# Side-chain requirements for an antibody Fv against a GIY-YIG domain

The target was a bacterial GIY-YIG domain-containing protein, whose sequence as used here may represent a single domain.

Target sequence: MHYVYILKSEKDNRLYIGYSSDLKNRIKDHNEGLVGATKHRRPLELIYYEAYNDKKLAREREIQLKKFGSSYQGLIKRLKLK

The binder was an antibody Fv, numbered sequentially along each chain.

Starting heavy and light sequences: VH: EVQLQESGPSLVKPSQTLSLTCSVTGDSINSSSWSWIRKFPGNKLEYMGYIMLSDYTSYHPSLKSRISITRDTSKNQYYLQLNSVTTEDTATYYCASNMKNVWGAGTTVTVSS VL: DIVLTQSPATLSVTPGDSVSLSCRASQSVSDYLHWYQQKSHESPRLLIKYATTLLSGIPSRFSGSGSGTDFTLSINSVETEDFGMYFCQQVLYSPRTFGGGTKLEIK

Modelled complex:
Amino acid sequence: MHYVYILKSEKDNRLYIGYSSDLKNRIKDHNEGLVGATKHRRPLELIYYEAYNDKKLAREREIQLKKFGSSYQGLIKRLKLK
Amino acid sequence: EVQLQESGPSLVKPSQTLSLTCSVTGDSINSSSWSWIRKFPGNKLEYMGYIMLSDYTSYHPSLKSRISITRDTSKNQYYLQLNSVTTEDTATYYCASNMKNVWGAGTTVTVSS
Amino acid sequence: DIVLTQSPATLSVTPGDSVSLSCRASQSVSDYLHWYQQKSHESPRLLIKYATTLLSGIPSRFSGSGSGTDFTLSINSVETEDFGMYFCQQVLYSPRTFGGGTKLEIK
Repeated sequence: MHYVYILKSEKDNRLYIGYSSDLKNRIKDHNEGLVGATKHRRPLELIYYEAYNDKKLAREREIQLKKFGSSYQGLIKRLKLK
Repeated sequence: EVQLQESGPSLVKPSQTLSLTCSVTGDSINSSSWSWIRKFPGNKLEYMGYIMLSDYTSYHPSLKSRISITRDTSKNQYYLQLNSVTTEDTATYYCASNMKNVWGAGTTVTVSS
Repeated sequence: DIVLTQSPATLSVTPGDSVSLSCRASQSVSDYLHWYQQKSHESPRLLIKYATTLLSGIPSRFSGSGSGTDFTLSINSVETEDFGMYFCQQVLYSPRTFGGGTKLEIK
């Protein structure tokens, strides 16, 4: 399975969008400070994920969410996030 | 106005399993990580572990062989199971979330024969 | 595990006094240090997050300072409602750990 996930930082209350084929180990890496983009934003909480059986579909979804356009805004509304 | 309520037995015999429930109201169990914390006699606090979405758990290393934290989204509850308890596990147990800045009132569990 | 050492263990004061409570970490936790108050028969109450950020609804007589290994909670002009236990907590390293607490009591 291939995961597109959203973390929320307890420190700054902002989101992080990522991709992984091993979600639990990726969350551990984030919180151990092994991911440069989030090491100063710890602790991170997993608040949403999507699972795909096709890596290309997961990567395309990640790309669309990272544009912060209608796909992102629709998801944020559905999750009741600001 | 997220609220947390612990429930379970107040007395457990040595070698048995301690099972506690935390009922969450005012928000979805999916919206945060949820923790168990205990306070021993003498005012010492221990962060036991937490659970978050996808059933990701993180446990205190000294407890990892006997602790289980689980959740049930249909009941909006999460649970603590602590196996093979001893008198050293006598404590007040709290459920909590840092993200939501909320703690339950706590439940005191005595382990005694 | 990160050990947090709080001092003094007990602090006896008269209302109106100003006090400082110390928390020292066994290794740097940057600014990942929270302060809690716990009164008798209550759950802990978060006062300050990330060393210096005062939570909404907490009186301005509370303040936090420090970074790395040495942290201070200050109470300017203690009020009778402030007596109780104070705990620091580090949240950078797993497992998250608490200090042993400082009891603030009336003299």

The site spanned a strand containing target Glu45 to Tyr49, a helix bearing Lys24 and Ile27, and loops around Lys11 and Arg42. All structures, and every gain, loss or absence of change described below, were calculated rather than measured. Each mutant was compared with its parent, the best design up to that point.

## The basic loops and neighbouring strand

Light Y32F removed the hydroxyl from a tyrosine that lay against target Lys11 and Arg42 and hydrogen-bonded to the backbone of His40 and Arg42. Under this mutation, predicted affinity went down. Phenylalanine rested against His40 and Arg42 but made no hydrogen bonds, suggesting that the hydroxyl had helped to anchor the loop.

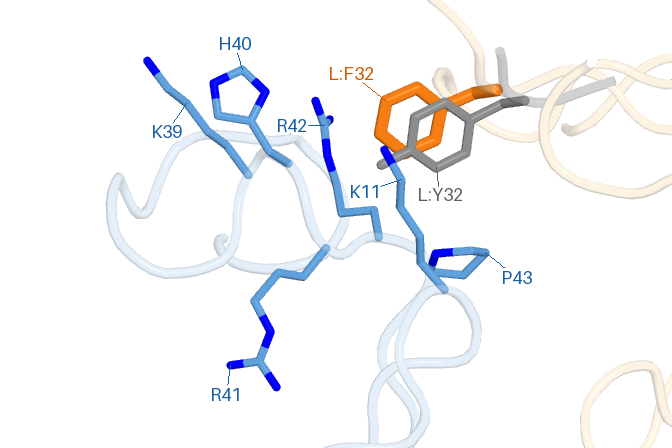
Light Y32F beside target Lys11, His40 and Arg42, with the old side chain gray, the new one orange and target residues blue. Throughout, dashed lines are the polar contacts of just the one model drawn; only those that persist from model to model count as bonds in the text.

Light Y32I replaced the same tyrosine, together with light L92E, whose leucine only grazed target Asn31 and Arg42. The mutant showed a large loss of predicted affinity. No reliable complex emerged. Isoleucine lacks both the reach and the hydroxyl of tyrosine, although the glutamate may also have contributed.

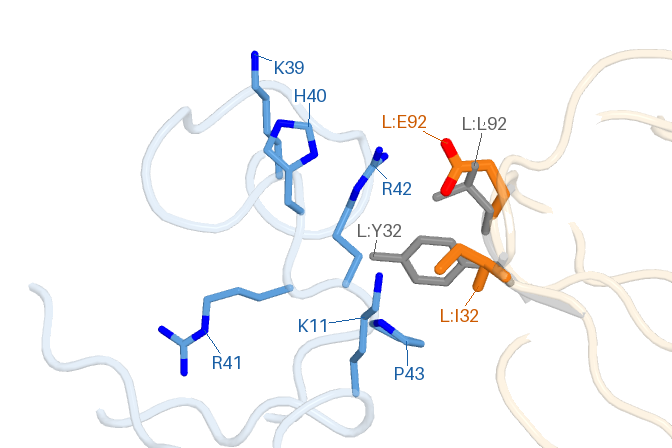
Light Y32I and L92E, superimposed on the parent's pose, near target Lys11, His40 and Arg42.

Heavy N30E, heavy L53N and light Y50L were introduced together. Heavy Asn30 had skimmed target Ile47, heavy Leu53 had covered Leu46 through Tyr49, and light Tyr50 had leaned on Lys11. Engineered into the parent, the mutations greatly loosened predicted binding. The placement became uncertain. A small amide on a hydrophobic strand was a plausible cause, but was not tested alone.

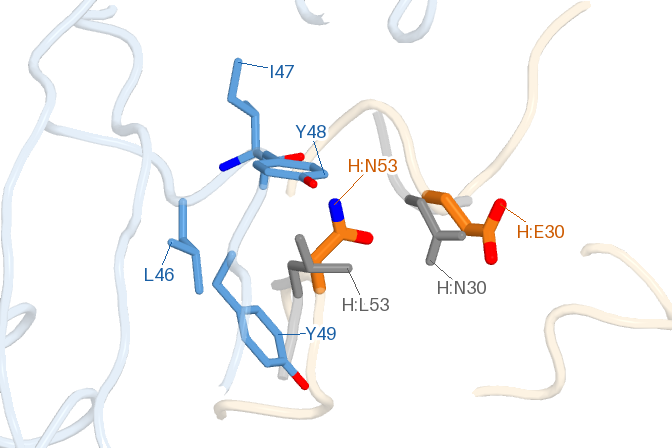
Heavy L53N and N30E, overlaid on the parent's pose, beside target Leu46 to Tyr49.

## The strand and flanking helix

Heavy M52Y exchanged a methionine that lay across target Glu45 and Leu46. According to the structural model, it sharply decreased binding. The Fv could not be placed with confidence, perhaps because a rigid ring did not fit the space occupied by the flexible methionine.

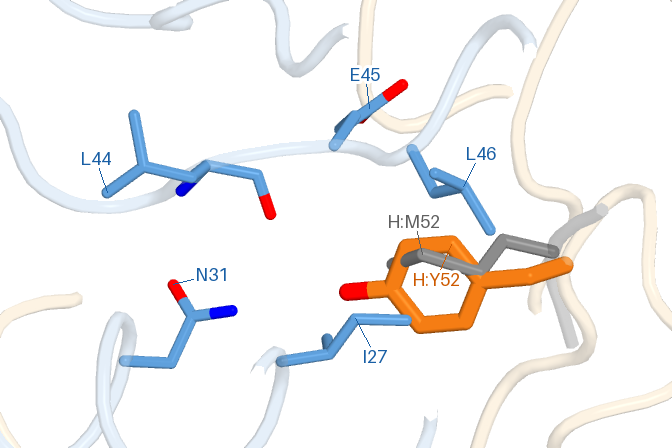
Heavy M52Y, superimposed on the parent's pose, near target Ile27, Glu45 and Leu46.

Another mutant combined heavy Y56F, heavy N98L and light Y32D. Heavy Tyr56 had rested on target Lys24 and Ile27, heavy Asn98 had brushed Glu10, and light Tyr32 had held the His40 loop. Modeling suggested that the binder lost much of its affinity. Without a dependable structure, the cause remained unassigned, although aspartate was probably too short to reproduce the light-chain tyrosine's contacts.

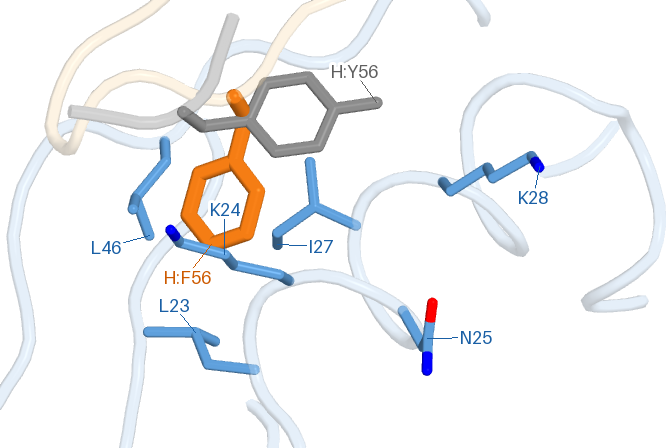
Heavy Y56F beside target Lys24, Ile27 and Lys28.

## The light-chain contacts

Heavy L53I and light Y32R altered the leucine on the target strand and the tyrosine on the His40 loop, while light L92M changed a marginal contact with Asn31 and Arg42. Under these mutations, predicted affinity fell. Heavy Ile53 no longer reached Tyr49, and light Met92 remained marginal. Light Arg32 kept the backbone hydrogen bonds but brought positive charge close to Lys11. Reduced strand coverage or repulsion could have been responsible.

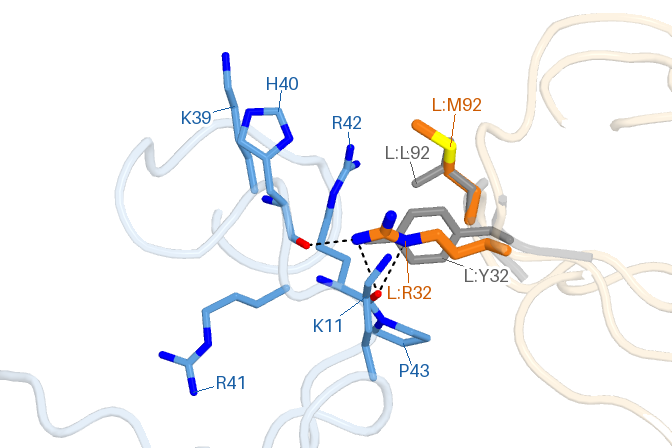
Light Y32R and L92M near target Lys11, His40 and Arg42.

Light D31E lengthened the aspartate that formed a salt bridge with target Lys11, and light V91W enlarged a valine that scarcely met Pro43. The result was a large predicted loss of affinity. No trustworthy arrangement was obtained. Tryptophan may have crowded Pro43, or glutamate may have misplaced the charge.

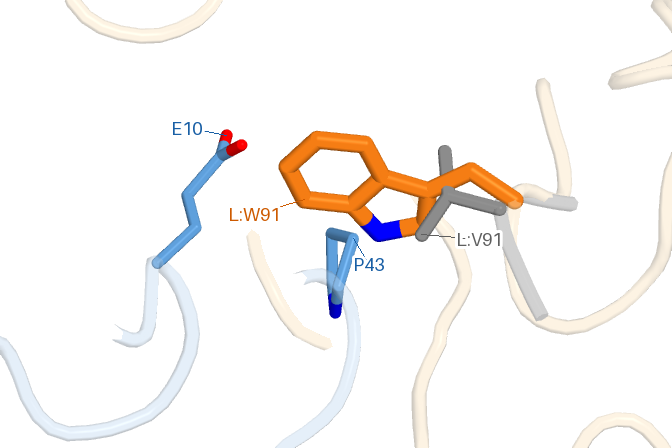
Light V91W near target Glu10 and Pro43.

## The heavy-chain loops

Heavy S54M replaced a serine that touched only target Tyr49. Engineered into the parent, the mutation greatly tightened predicted binding. Methionine reached Tyr3, Leu23 and Leu46 as well as Tyr49, and its backbone hydrogen-bonded to Lys24. The long nonpolar side chain apparently filled a hydrophobic patch between helix and sheet that serine had left uncovered. This mutant became the parent.

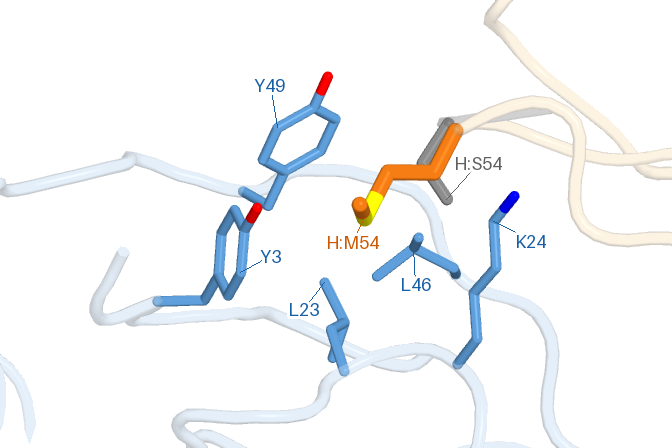
Heavy S54M among target Tyr3, Leu23, Lys24, Leu46 and Tyr49.

Heavy S33A removed a hydroxyl that hydrogen-bonded to target Glu45, and heavy M99L replaced a methionine lying against Lys8, Glu10 and Glu45. According to the model, the pair increased binding. Heavy Ala33 retained its backbone bond to Glu45, heavy Ser32 supplied a new hydrogen bond to that residue, and heavy Leu99 kept methionine's partners. Light Tyr50 also bonded to the Arg42 backbone and light Val91 settled against Pro43, while light Tyr32 left Lys11. A small repositioning of the Fv may explain the gain. Both mutations were carried forward.

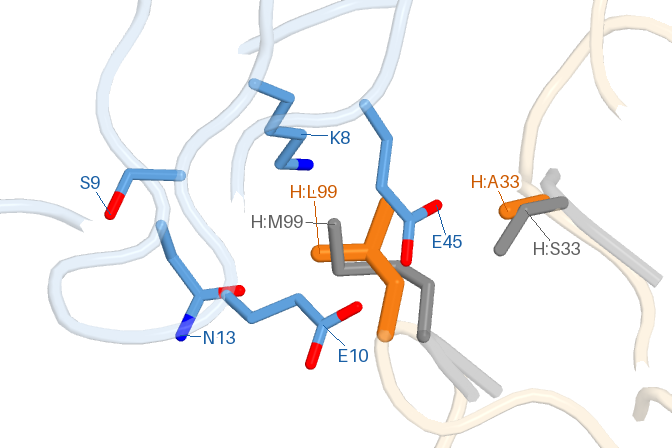
Heavy M99L and S33A near target Lys8, Glu10 and Glu45.

## The rim and adjoining contacts

Light L54S changed a leucine with no persistent target contact. Modeling suggested that the binder retained its affinity. Serine likewise stayed clear of the target, which probably explained the indifference, and the parent was kept.

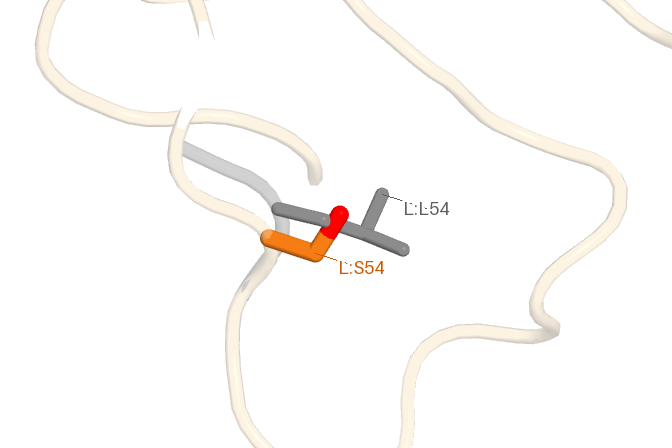
Light L54S, with no target residue near enough to be drawn.

Heavy L53H and D55E were combined with light Y32R. Heavy Leu53 had covered the target strand, heavy Asp55 had grazed Lys24, and light Tyr32 now lay on Arg42 and bonded to the backbone of Lys39 and His40. Predicted affinity held roughly steady. Heavy His53 kept Leu46, Ile47 and Tyr49 but lost Tyr48, while heavy Glu55 remained peripheral. Light Arg32 again bonded to the loop backbone despite nearby Lys11. Arginine was thus tolerable in this combination, and the earlier loss may have owed more to its accompanying mutations. The parent was retained.

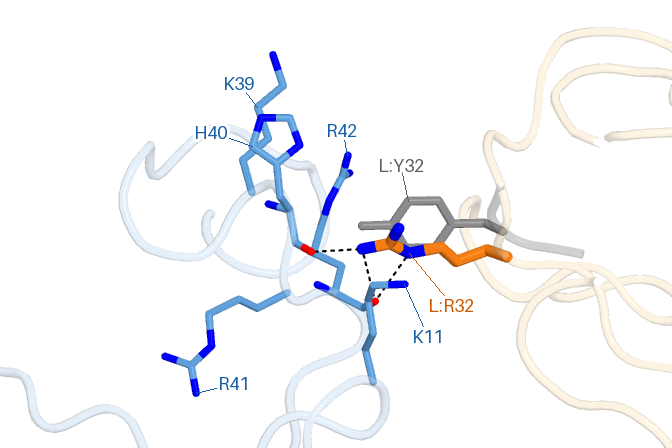
Light Y32R beside target Lys11, His40 and Arg42.

Heavy S32A removed the recently acquired hydrogen bond to target Glu45, alongside heavy S58D and light V29I, at positions without stable target contacts. The mutant showed a gain in predicted affinity. Heavy Ala32 only skimmed Glu45 and Ile47, and the other two residues stayed off the target. Heavy Asn98 gained a hydrogen bond to Glu10, while light Tyr32 lost its bond to His40. These contacts did not clearly explain the improvement. All three mutations entered the parent.

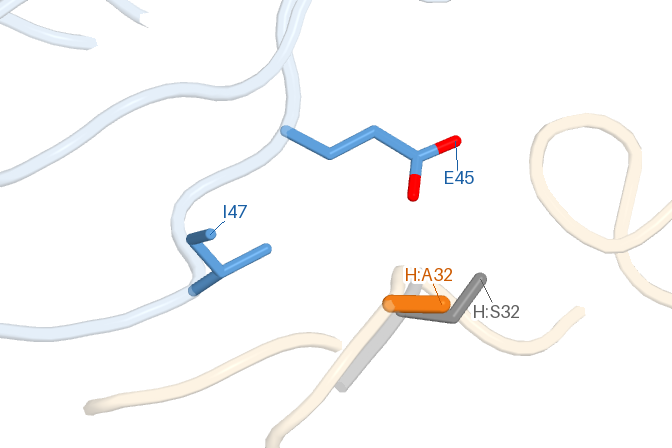
Heavy S32A near target Glu45 and Ile47.

## The surroundings of target Glu45

Heavy M52L substituted a branched side chain for the methionine on target Glu45 and Leu46. Engineered into the parent, it loosened predicted binding. Leucine touched only Leu46, and the bonds from heavy Asn98 to Glu10 and from light Tyr50 to Arg42 disappeared, although light Tyr32 regained Lys11 and His40. Together with the tyrosine mutant, this suggested that methionine's slender shape mattered beyond hydrophobicity.

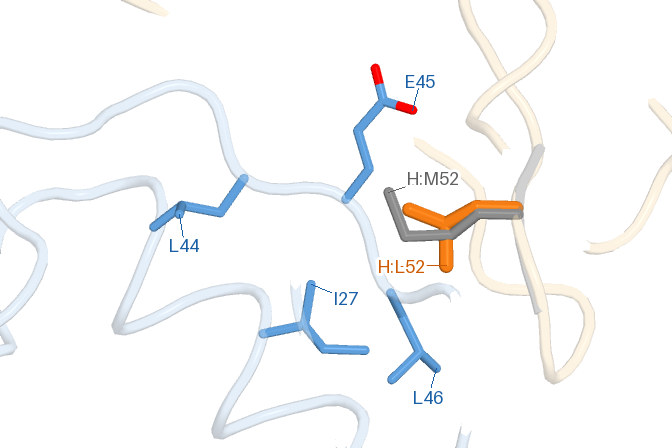
Heavy M52L beside target Glu45 and Leu46.

Heavy L99M restored the original residue where leucine met target Lys8, Glu10 and Glu45. According to the model, binding was essentially unaffected. Methionine touched the same residues, with some reshuffling of light-chain contacts. Either side chain appeared adequate, hinting that S33A had contributed more to the earlier paired gain, albeit in a different background. Leucine was kept.

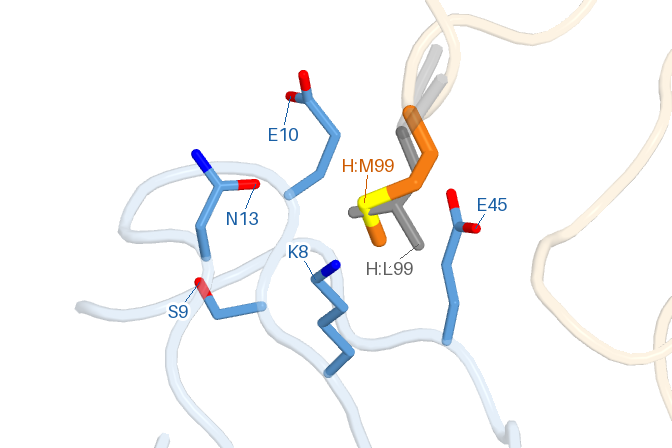
Heavy L99M near target Lys8, Glu10 and Glu45.

Heavy A33S restored serine at a position whose backbone bonded to target Glu45, while heavy M52Q made the contact with Glu45 and Leu46 polar. Modeling suggested that the binder lost affinity. Heavy Ser33 did not recover its side-chain hydrogen bond. Heavy Gln52 bonded to the Leu46 backbone but gave up methionine's packing, and heavy Met54 lost its hold on Leu46 and Lys24. Poorer nonpolar coverage was a likely cause, although the two mutations were not separated.

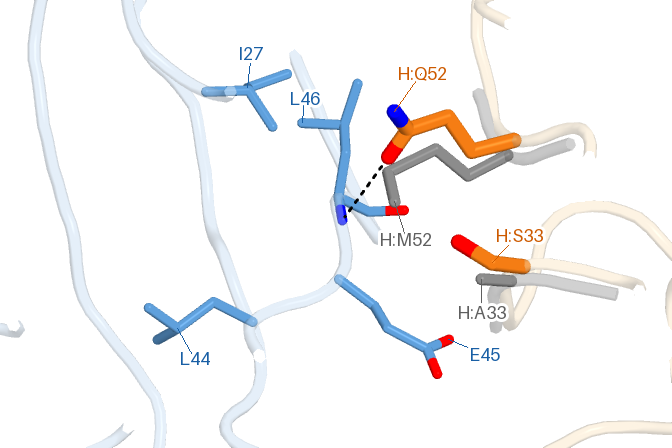
Heavy M52Q and A33S near target Glu45 and Leu46.

## The interface as a whole

The best design carried heavy S32A, S33A, S54M, S58D and M99L with light V29I. Its interface was confidently modelled, and its predicted binding far exceeded that of the starting Fv.

Final sequences: VH: EVQLQESGPSLVKPSQTLSLTCSVTGDSINSAAWSWIRKFPGNKLEYMGYIMLMDYTDYHPSLKSRISITRDTSKNQYYLQLNSVTTEDTATYYCASNLKNVWGAGTTVTVSS VL: DIVLTQSPATLSVTPGDSVSLSCRASQSISDYLHWYQQKSHESPRLLIKYATTLLSGIPSRFSGSGSGTDFTLSINSVETEDFGMYFCQQVLYSPRTFGGGTKLEIK

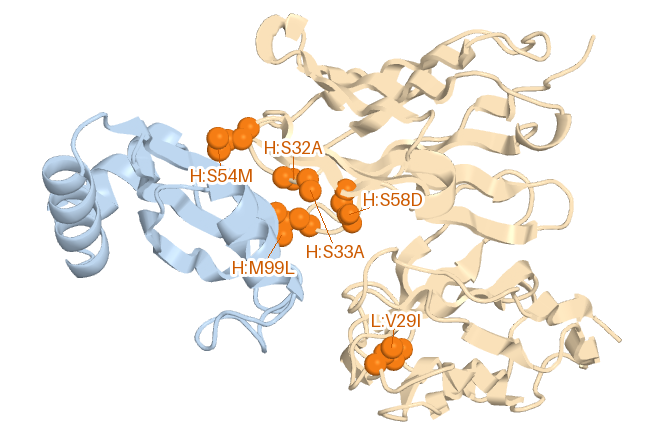
The final complex, with the target pale blue, the binder pale orange and side chains differing from the start as orange spheres.

The predictions favored nonpolar coverage of the target strand and adjacent helix. This meant a long hydrophobic side chain at heavy 54, the clearest individual gain, and flexible methionine at heavy 52. Heavy Leu53 covered the strand, with histidine tolerated in one combination, and heavy Tyr56 met the helix. Near target Glu45, alanines at heavy 32 and 33 sufficed, the latter bonding through its backbone, and heavy 99 accepted leucine or methionine.

At the target loops, the predictions favored a long hydrogen-bond donor at light 32, with tyrosine the safest choice. Light Asp31 and Tyr50 engaged target Lys11, while light Arg96 and heavy Asn98 engaged Glu10, although none was tested alone. The models argued against aromatic or branched replacements at heavy 52 and against removing the hydroxyl at light 32. Less certainly, because these occurred only in combinations, they disfavored amides at heavy 52 and 53 and bulk at light 91.